Interviewer: The target is an SCP2 domain-containing protein from Actinomycetes: MTPAVLRDLVNADEALVRRGRLVRGTVRIDVGGERWYLTIEQGRIAEAGTEVPGGAQTRLSLSAGQEEWDAFWEAEPRPGHHDLMALLRRRVLTVEGDTHLFMSHLRYIKDVLEKPRSVATRRIPS

The starting binder is an antibody Fv: VH: EVQLVESGAEVKKPGSSVKVSCMASGGKIEWYATSWVRQAPGQGLEWMGGIFIFLDDTNYAQKFQGRVTITADASTSTVYMELSSLRSEDTAVYYCARALSTKTLTSTAKPLGVWGQGTTVTVSS VL: QSALTQPASLSGSPGQSITISCSGSSSDFGGSAPFSWYQQHPGKAPKLIIYDNTKRPSGVSDRLSGSKSGTTASLTISGLQAEDEADYYCSSEDSSNRLVFGGGTKLTVL

Structure prediction before any mutation:
């Protein structure tokens, strides 16, 4: 999973883009030791990458360890790993910056961050 | 710009319960942690517990666990504190207080930036 | 009494500086727990004057400053004035994510 793949998954979902039409700014996702920058314009991800966007200040950052994101992005996540709010309550996800942006657009942010599940590996060894 | 308006003074008998309300005049209460703090006559401040609806997080001081219940109704912008099995030492001023809006979403134990005027609860025979 | 220890009373003269200490144990309060301070005049609700160890809310005089070393916080009031006569409470979050207040310090300005 890369920021560019996440961008393409989100932008292909017209309903999701519309749900986020009031969302703009750069959001940083810390995936273990790697930083993803998503520049959002009216719900569409205009730029996605690992380099800091020029001239724009990050409005919001969401940080968790690689293992927590790996569990969250499974096709069928376990209880406690399924929901961003569960990660927050367990204190394994940190949300910093414009926290009102996060709270007021929670559904959009959840749906964006759940998009990697749509391409998760379907074959699970038993 | 936010004001917290508490319900009026109460006189209660030992063994009864009291429920104090705290209505916010601005901002959505689900986006802020709200605490209840009491102060007995001539005594210091004592944290009783707090609620943060957004995180579905309610936490109580150990001393009050089992006797205090904090709830909220977002549709009326009101937070409630109910204290049961009242005793004379529960005579105090009960404050509601709203936590600062911080850069992080964590817990109910945050600096308390806005305070109600307090509700006097008197417990006497 | 409280897990946060403050002197019960302090006094100072107008124009002087005074420092109120607030000490907790490392087992109850980790080295990273932030401290806040509240001022309370008689008959009034408490008012937040310092948060995150050193920060002042809007409208709080720059004569009031906070600091922290380990699990000990300090509130310094410079240029004491009659209006500074009040009760002062420190607070922090304990290891169980519960808010704790110190016992309070009555400051008298003579």
């Amino acid at each position: 999973m890369t920021p560019a793949v996440l961008r393409d998954l989100v932008n292909a979902d017209e309903a999701l883009v519309r749900r986020g039409r009031l969302v703009r700014g750069t959001v940083r996702i810390d995936v273990g030791g790697e930083r993803w920058y998503l520049t959002i314009e009216q719900g569409r991800i205009a730029e996605a990458g690992t380099e800091v966007p020029g001239g724009a200040q990050t409005r919001l950052s969401l940080s968790a360890g690689q293992e927590e994101w790996d569990a969250f992005w499974e096709a069928e996540p376990r209880p406690g790993h399924h929901d961003l709010m569960a990660l927050l309550r367990r204190r394994v996800l940190t949300v910093e910056g414009d926290t009102h942006l996060f709270m007021s657009h929670l559904r959009y942010i959840k749906d964006v961050l759940e998009k990697p599940r749509s391409v998760a590996t379907r074959r699970i060894p038993s | 710009e936010v004001q917290l308006v508490e319900s009026g003074a109460e006189v209660k008998k030992p063994g009864s319960s009291v429920k104090v309300s705290c209505m916010a005049s601005g901002g959505k209460i689900e986006w802020y942690a709200t605490s209840w703090v009491r102060q007995a006559p001539g005594q210091g401040l004592e944290w009783m517990g707090g609620i943060f609806i957004f995180l579905d997080d309610t936490n109580y001081a150990q001393k009050f666990q089992g006797r205090v219940t904090i709830t909220a109704d977002a549709s009326t912008s009101t937070v409630y504190m109910e204290l049961s099995s009242l005793r004379s030492e529960d005579t105090a001023v009960y404050y509601c207080a709203r936590a600062l809006s911080t850069k992080t979403l964590t817990s109910t134990a945050k600096p308390l930036g806005v305070w109600g005027q307090g509700t006097t609860v008197t417990v006497s025979s | 009494q409280s897990a946060l220890t403050q002197p019960a009373s302090l006094s100072g003269s107008p124009g002087q500086s005074i420092t109120i200490s607030c000490s907790g144990s490392s087992s109850d309060f980790g080295g990273s727990a932030p401290f806040s301070w509240y001022q309370q005049h008689p008959g009034k609700a408490p008012k937040l004057i310092i948060y995150d160890n050193t920060k002042r809310p809007s409208g709080v005089s720059d004569r009031l400053s906070g600091s922290k070393s380990g699990t000990t916080a300090s509130l310094t009031i410079s240029g004491l004035q009659a209006e500074d006569e009040a009760d002062y409470y420190c607070s922090s979050e304990d290891s169980s994510n519960r808010l704790v207040f110190g016992g309070g310090t009555k400051l008298t300005v003579l």

How does it sit?

Designer: Structures and outcomes here are all computed, not measured. Binder residues are marked HC (heavy chain) or LC (light chain), numbered sequentially along each; unmarked residues are the target's. HC Trp31, HC Tyr32, HC Phe54 and HC Leu55 rest against a helical surface. HC CDR3 forms backbone hydrogen bonds with Val95, Gly97 and Thr99, while HC Leu105 nestles among Val95, Thr99, Phe102 and Met103.

Interviewer: HC Phe54 lies against Met85, Phe102, Met103 and Leu106; HC Asp57 has no lasting contact. How do tyrosine in place of HC Phe54 and valine in place of HC Asp57 change affinity?

Designer: They probably lower it, and the prediction finds no reliable placement. A hydroxyl may suit that greasy patch poorly, though the valine could contribute.

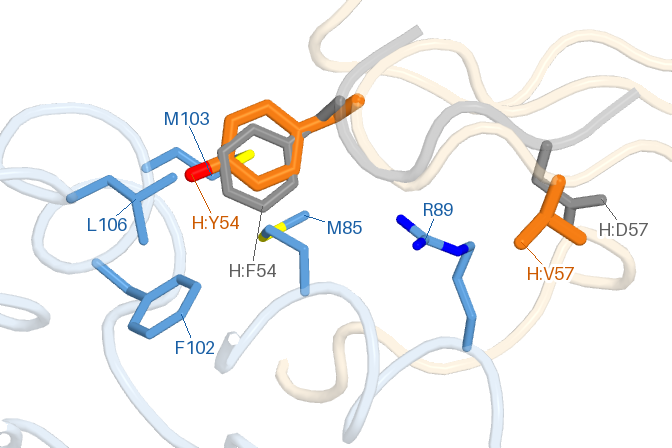
Tyrosine at HC 54 and valine at HC 57 with Met85, Phe102, Met103 and Leu106 (old side chains gray, new orange, target blue). In every panel, a dashed line is a polar contact in that particular model; the text counts only contacts that most of the models share.

Interviewer: HC Ser101 hydrogen-bonds to His100; LC Glu93 is unengaged. Is binding lower or higher with glutamine in place of HC Ser101 and tyrosine in place of LC Glu93?

Designer: Essentially the same, as predicted. The glutamine only grazes Thr99, His100 and Met103, the tyrosine stays unengaged, and HC Lys103 settles against Gly97. The serine's bond seems dispensable.

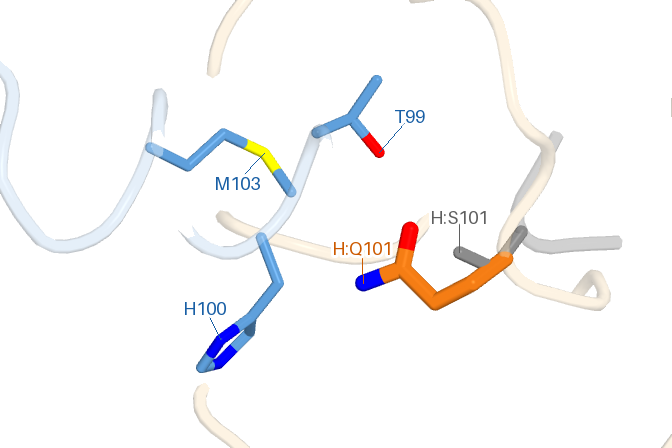
Glutamine at HC 101 with Thr99, His100 and Met103.

Interviewer: HC Tyr32 leans on His100, HC Asp56 brushes Arg89, and HC Thr102 makes the Thr99 backbone bond. Which way does binding move with tryptophan in place of HC Tyr32, leucine in place of HC Phe54, glycine in place of HC Asp56 and glutamate in place of HC Thr102?

Designer: Sharply downward in the prediction, with no dependable arrangement. Leucine may fill the hydrophobic patch less well than a ring, but no edit is isolated.

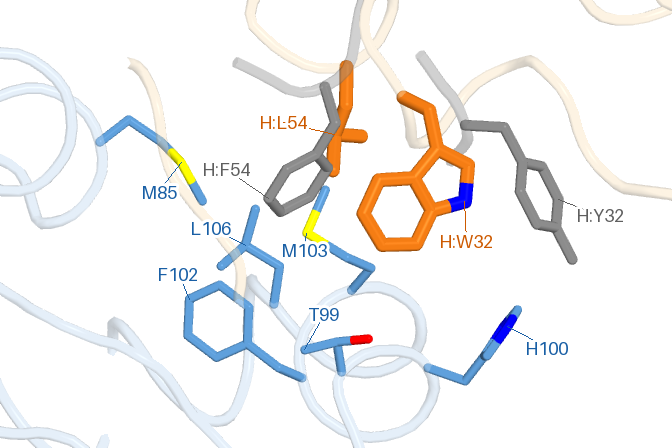
Leucine at HC 54 and tryptophan at HC 32 with Met85, His100, Phe102 and Met103.

Interviewer: Explain what asparagine in place of HC Tyr32, by His100, and proline in place of HC Leu105, the partner of Val95, do.

Designer: They severely impair predicted binding, leaving the complex uncertain. Proline lacks a backbone NH and leucine's reach, so it may disrupt both strand pairing and packing.

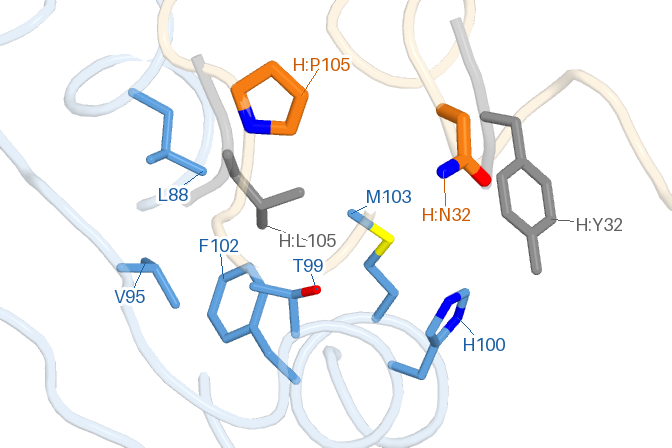
Proline at HC 105 and asparagine at HC 32 with Val95, His100, Phe102 and Met103.

Interviewer: HC Thr104 rests on Glu96, and LC Asn97 grazes Arg91. What's the outcome of tyrosine in place of HC Ser101, glycine in place of HC Thr104, serine in place of LC Glu93 and phenylalanine in place of LC Asn97?

Designer: A predicted reduction. The tyrosine bonds to Thr99 and meets His100, and the phenylalanine meets Arg91. But the glycine hardly reaches Glu96, and HC Thr102 loses its backbone bond, suggesting a loosened loop.

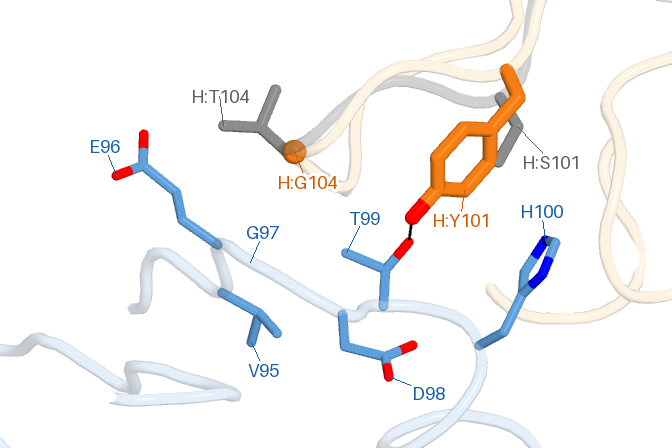
Glycine at HC 104 and tyrosine at HC 101 with Val95, Glu96, Thr99 and His100.

Interviewer: HC Phe52 skims Met103. With isoleucine in place of HC Phe52 and proline in place of HC Ser101, the partner of His100, is the binder less sticky?

Designer: Yes, it is predicted to be much less sticky, with no trustworthy placement. Losing the ring near Met103 may matter, but the edits can't be separated here.

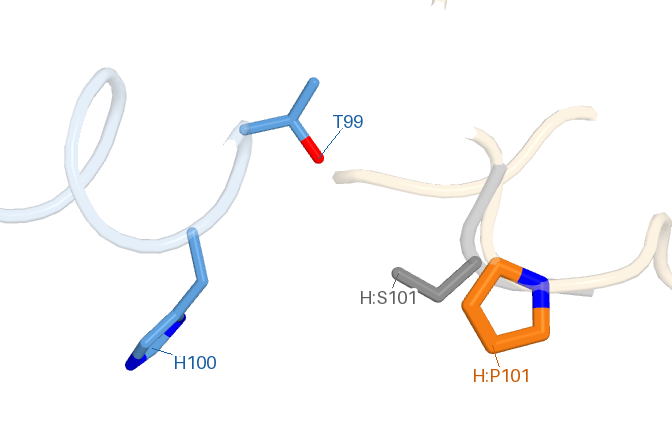
Proline at HC 101 with Thr99 and His100.

Interviewer: HC Trp31 covers His100, Met103 and Ser104. How do phenylalanine in place of HC Trp31 and aspartate in place of LC Asn97, near Arg91, change affinity?

Designer: They probably raise it, and this mutant becomes the current lead. The smaller ring keeps those contacts, the aspartate forms a salt bridge with Arg91, and HC Phe52 closes onto Met103. Either charge pairing or fit could be responsible.

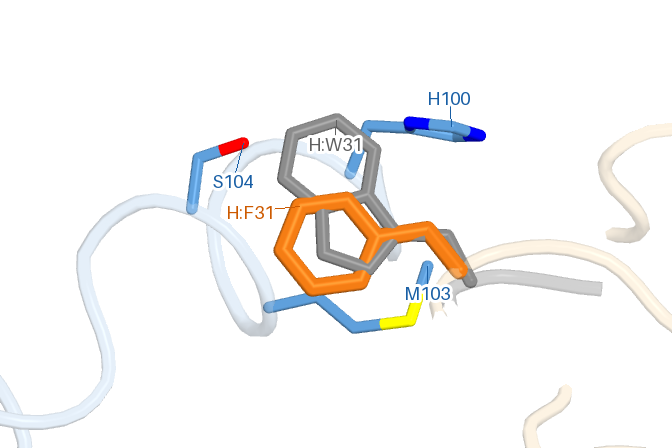
Phenylalanine at HC 31 with His100, Met103 and Ser104.

Interviewer: HC Ser101 now has no lasting contact, while HC Leu105 keeps its pocket. Is binding lower or higher with leucine in place of HC Ser101 and serine in place of HC Leu105?

Designer: Predicted binding is far lower, and the placement is unresolved. Small, polar serine presumably leaves the hydrophobic pocket unfilled.

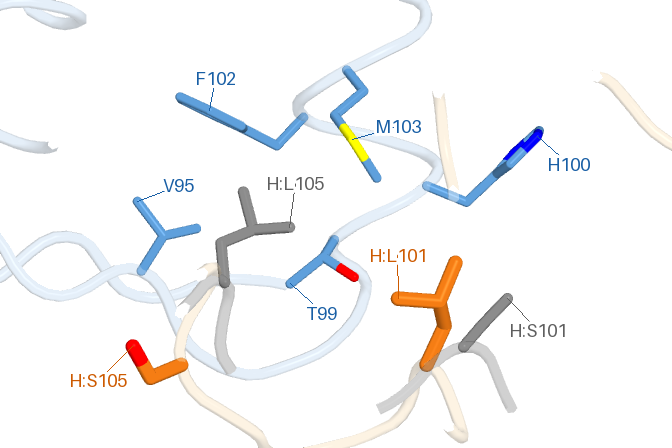
Serine at HC 105 and leucine at HC 101 with Val95, Thr99, Phe102 and Met103.

Interviewer: HC Tyr32 is now unengaged, HC Leu55 grazes Met85, and HC Thr104 still meets Glu96. Where does binding go with arginine in place of HC Tyr32, lysine in place of HC Leu55, glycine in place of HC Ser101 and alanine in place of HC Thr104?

Designer: Steeply downward, by prediction, with no convincing complex. Added charges near a greasy surface and lost packing on Glu96 are both plausible causes.

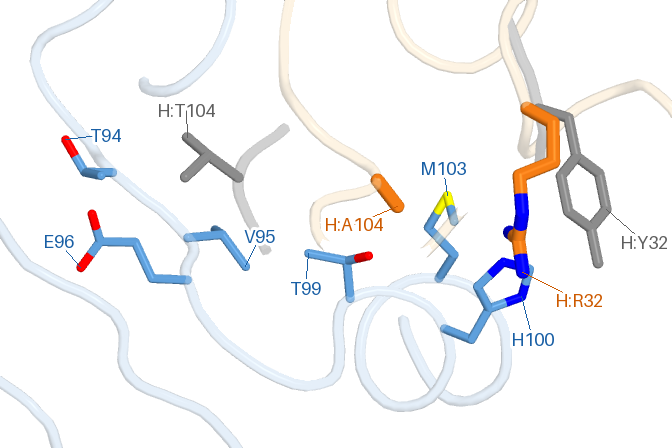
Alanine at HC 104 and arginine at HC 32, overlaid on the earlier design's pose, with Val95, Glu96 and His100.

Interviewer: Explain what glycine in place of the unengaged HC Ser101 and valine in place of the pocket-filling HC Leu105 do.

Designer: They impair modelled binding. Valine keeps the Val95 backbone bond and touches Val95 and Thr99, but no longer Phe102 or Met103. HC Phe52 also loses its grip on Met103, although HC Leu55 gains Leu88 and a backbone bond to Arg89. Valine looks too short.

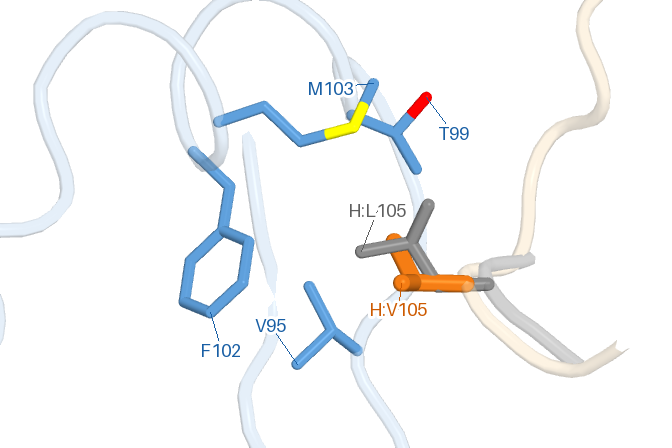
Valine at HC 105 with Val95, Thr99, Phe102 and Met103.

Interviewer: HC Phe31 shares Met103 with HC Leu105. What comes of histidine in place of HC Phe31 and glutamate in place of HC Leu105?

Designer: A large predicted reduction, with no settled arrangement. Both add polarity around Met103, and burying a carboxylate is probably costly.

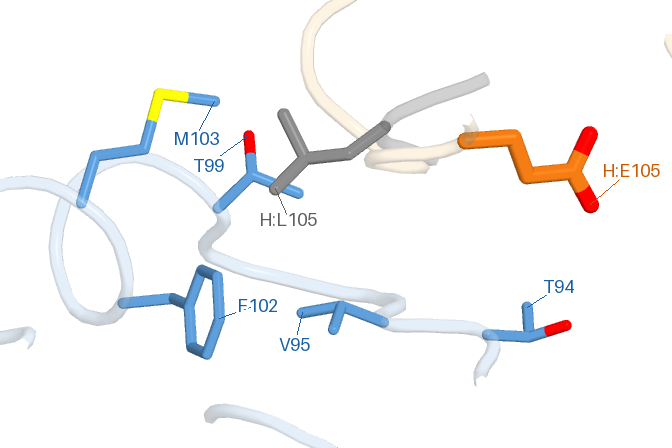
Glutamate at HC 105 with Val95, Thr99, Phe102 and Met103.

Interviewer: HC Phe52 presses on Met103, and HC Lys103 pairs with Gly97's backbone. Is the binder less sticky with serine in place of HC Tyr32, leucine in place of HC Phe52, proline in place of HC Leu55 and arginine in place of HC Lys103?

Designer: Yes, according to the prediction. The arginine keeps the Gly97 bond, but the leucine only skims Met103 and the binder shifts. HC Phe54 loses Met85, Phe102 and Met103, which HC Ile53 reaching Leu106 and HC Thr108 reaching Leu88 and Arg89 apparently can't offset.

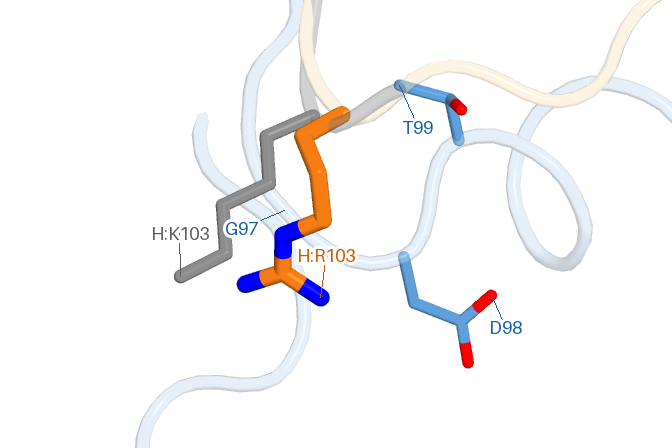
Arginine at HC 103 with Gly97, Asp98 and Thr99.

Interviewer: Neither HC Ser101 nor HC Thr106 holds the target. How do proline in place of HC Ser101 and arginine in place of HC Thr106 change affinity?

Designer: They probably raise it, and both join the current lead. Neither makes a lasting contact, so the gain is unexplained, though proline might stiffen the loop. Its earlier setback may reflect the accompanying isoleucine or the different background.

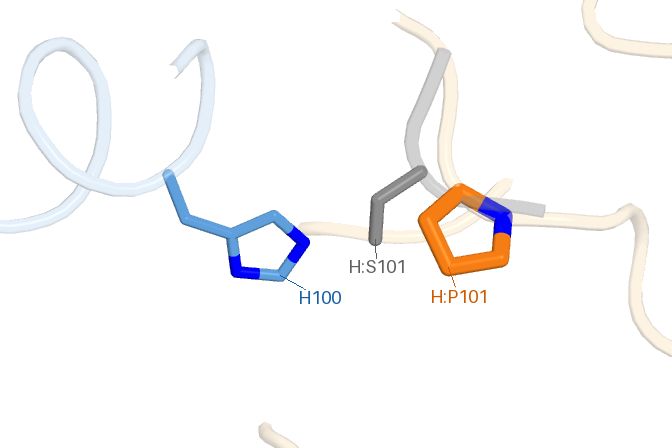
Proline at HC 101 with His100.

Interviewer: HC Leu55 brushes Met85 and Arg89, and HC Ser107 brushes Arg91. Is binding lower or higher with alanine in place of HC Leu55 and arginine in place of HC Ser107?

Designer: Lower, as modelled. The alanine keeps those light contacts and HC Leu105 gains Leu88, but the arginine lands near Arg91, where the positive charges may repel.

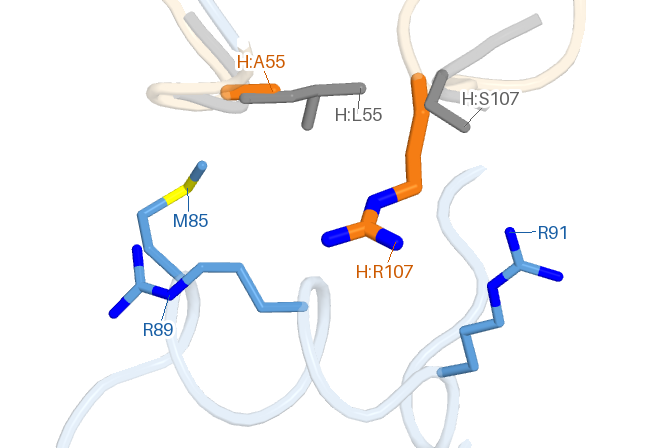
Alanine at HC 55 and arginine at HC 107 with Met85, Arg89 and Arg91.

Interviewer: HC Thr102 still bonds to Thr99; HC Ala109 is unengaged. Which way do alanine in place of HC Thr102 and valine in place of HC Ala109 move binding?

Designer: Upward in the prediction, so this becomes the current lead. The bond survives, needing only backbone, and the valine stays clear of the target. Contacts don't explain the gain.

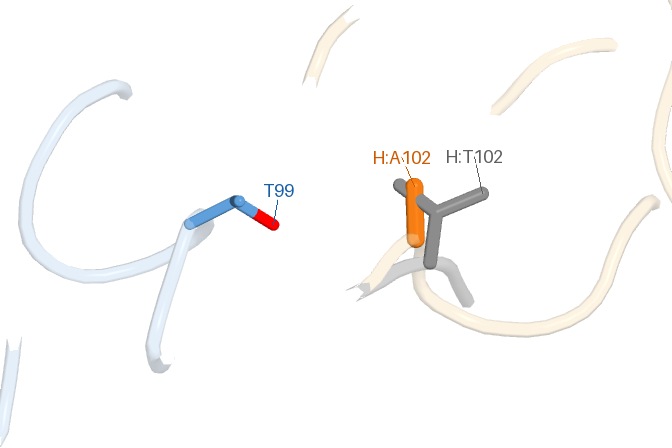
Alanine at HC 102 with Thr99.

Interviewer: Explain what leucine in place of HC Asp57, leucine in place of HC Lys110, alanine in place of LC Pro57 and arginine in place of LC Glu93 do. None currently holds the target.

Designer: They enhance predicted binding and are kept. None gains a lasting contact, and LC Asp97 loses its salt bridge with Arg91, so the cause is unclear.

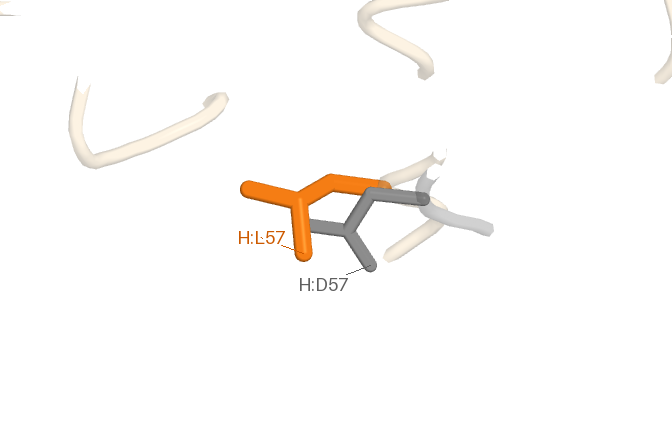
Leucine at HC 57, with no target residue near enough to draw.

Interviewer: Which design is best overall?

Designer: That last mutant, predicted to bind far better than the start, with a confidently modelled interface: VH: EVQLVESGAEVKKPGSSVKVSCMASGGKIEFYATSWVRQAPGQGLEWMGGIFIFLDLTNYAQKFQGRVTITADASTSTVYMELSSLRSEDTAVYYCARALPAKTLRSTVLPLGVWGQGTTVTVSS VL: QSALTQPASLSGSPGQSITISCSGSSSDFGGSAPFSWYQQHPGKAPKLIIYDNTKRASGVSDRLSGSKSGTTASLTISGLQAEDEADYYCSSRDSSDRLVFGGGTKLTVL

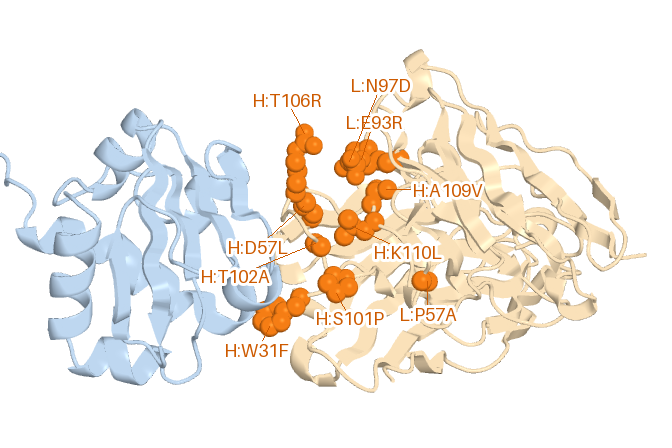
The final complex, with the target pale blue, the binder pale orange and changed side chains as orange spheres.

Interviewer: What does this target want?

Designer: The predictions favor hydrophobic side chains around Met103: phenylalanines at HC 31, HC 52 and HC 54, and leucine at HC 105, long enough to reach Phe102. They also favor HC CDR3 backbone bonds to Val95, Gly97 and Thr99, with HC Thr104 against Glu96. Proline at HC 101 and alanine at HC 102 fit this arrangement.

Charge near Arg91 is less decisive: the salt bridge proves dispensable, and HC Arg106 ends up against Arg91 despite their like charges, though the mutant with arginine at HC 107 fares worse.

The predictions disfavor shorter or polar residues at HC 105, trimming HC Thr104, and replacing HC Tyr32, HC Phe52, HC Phe54 or HC Leu55, although each of those edits comes bundled with others.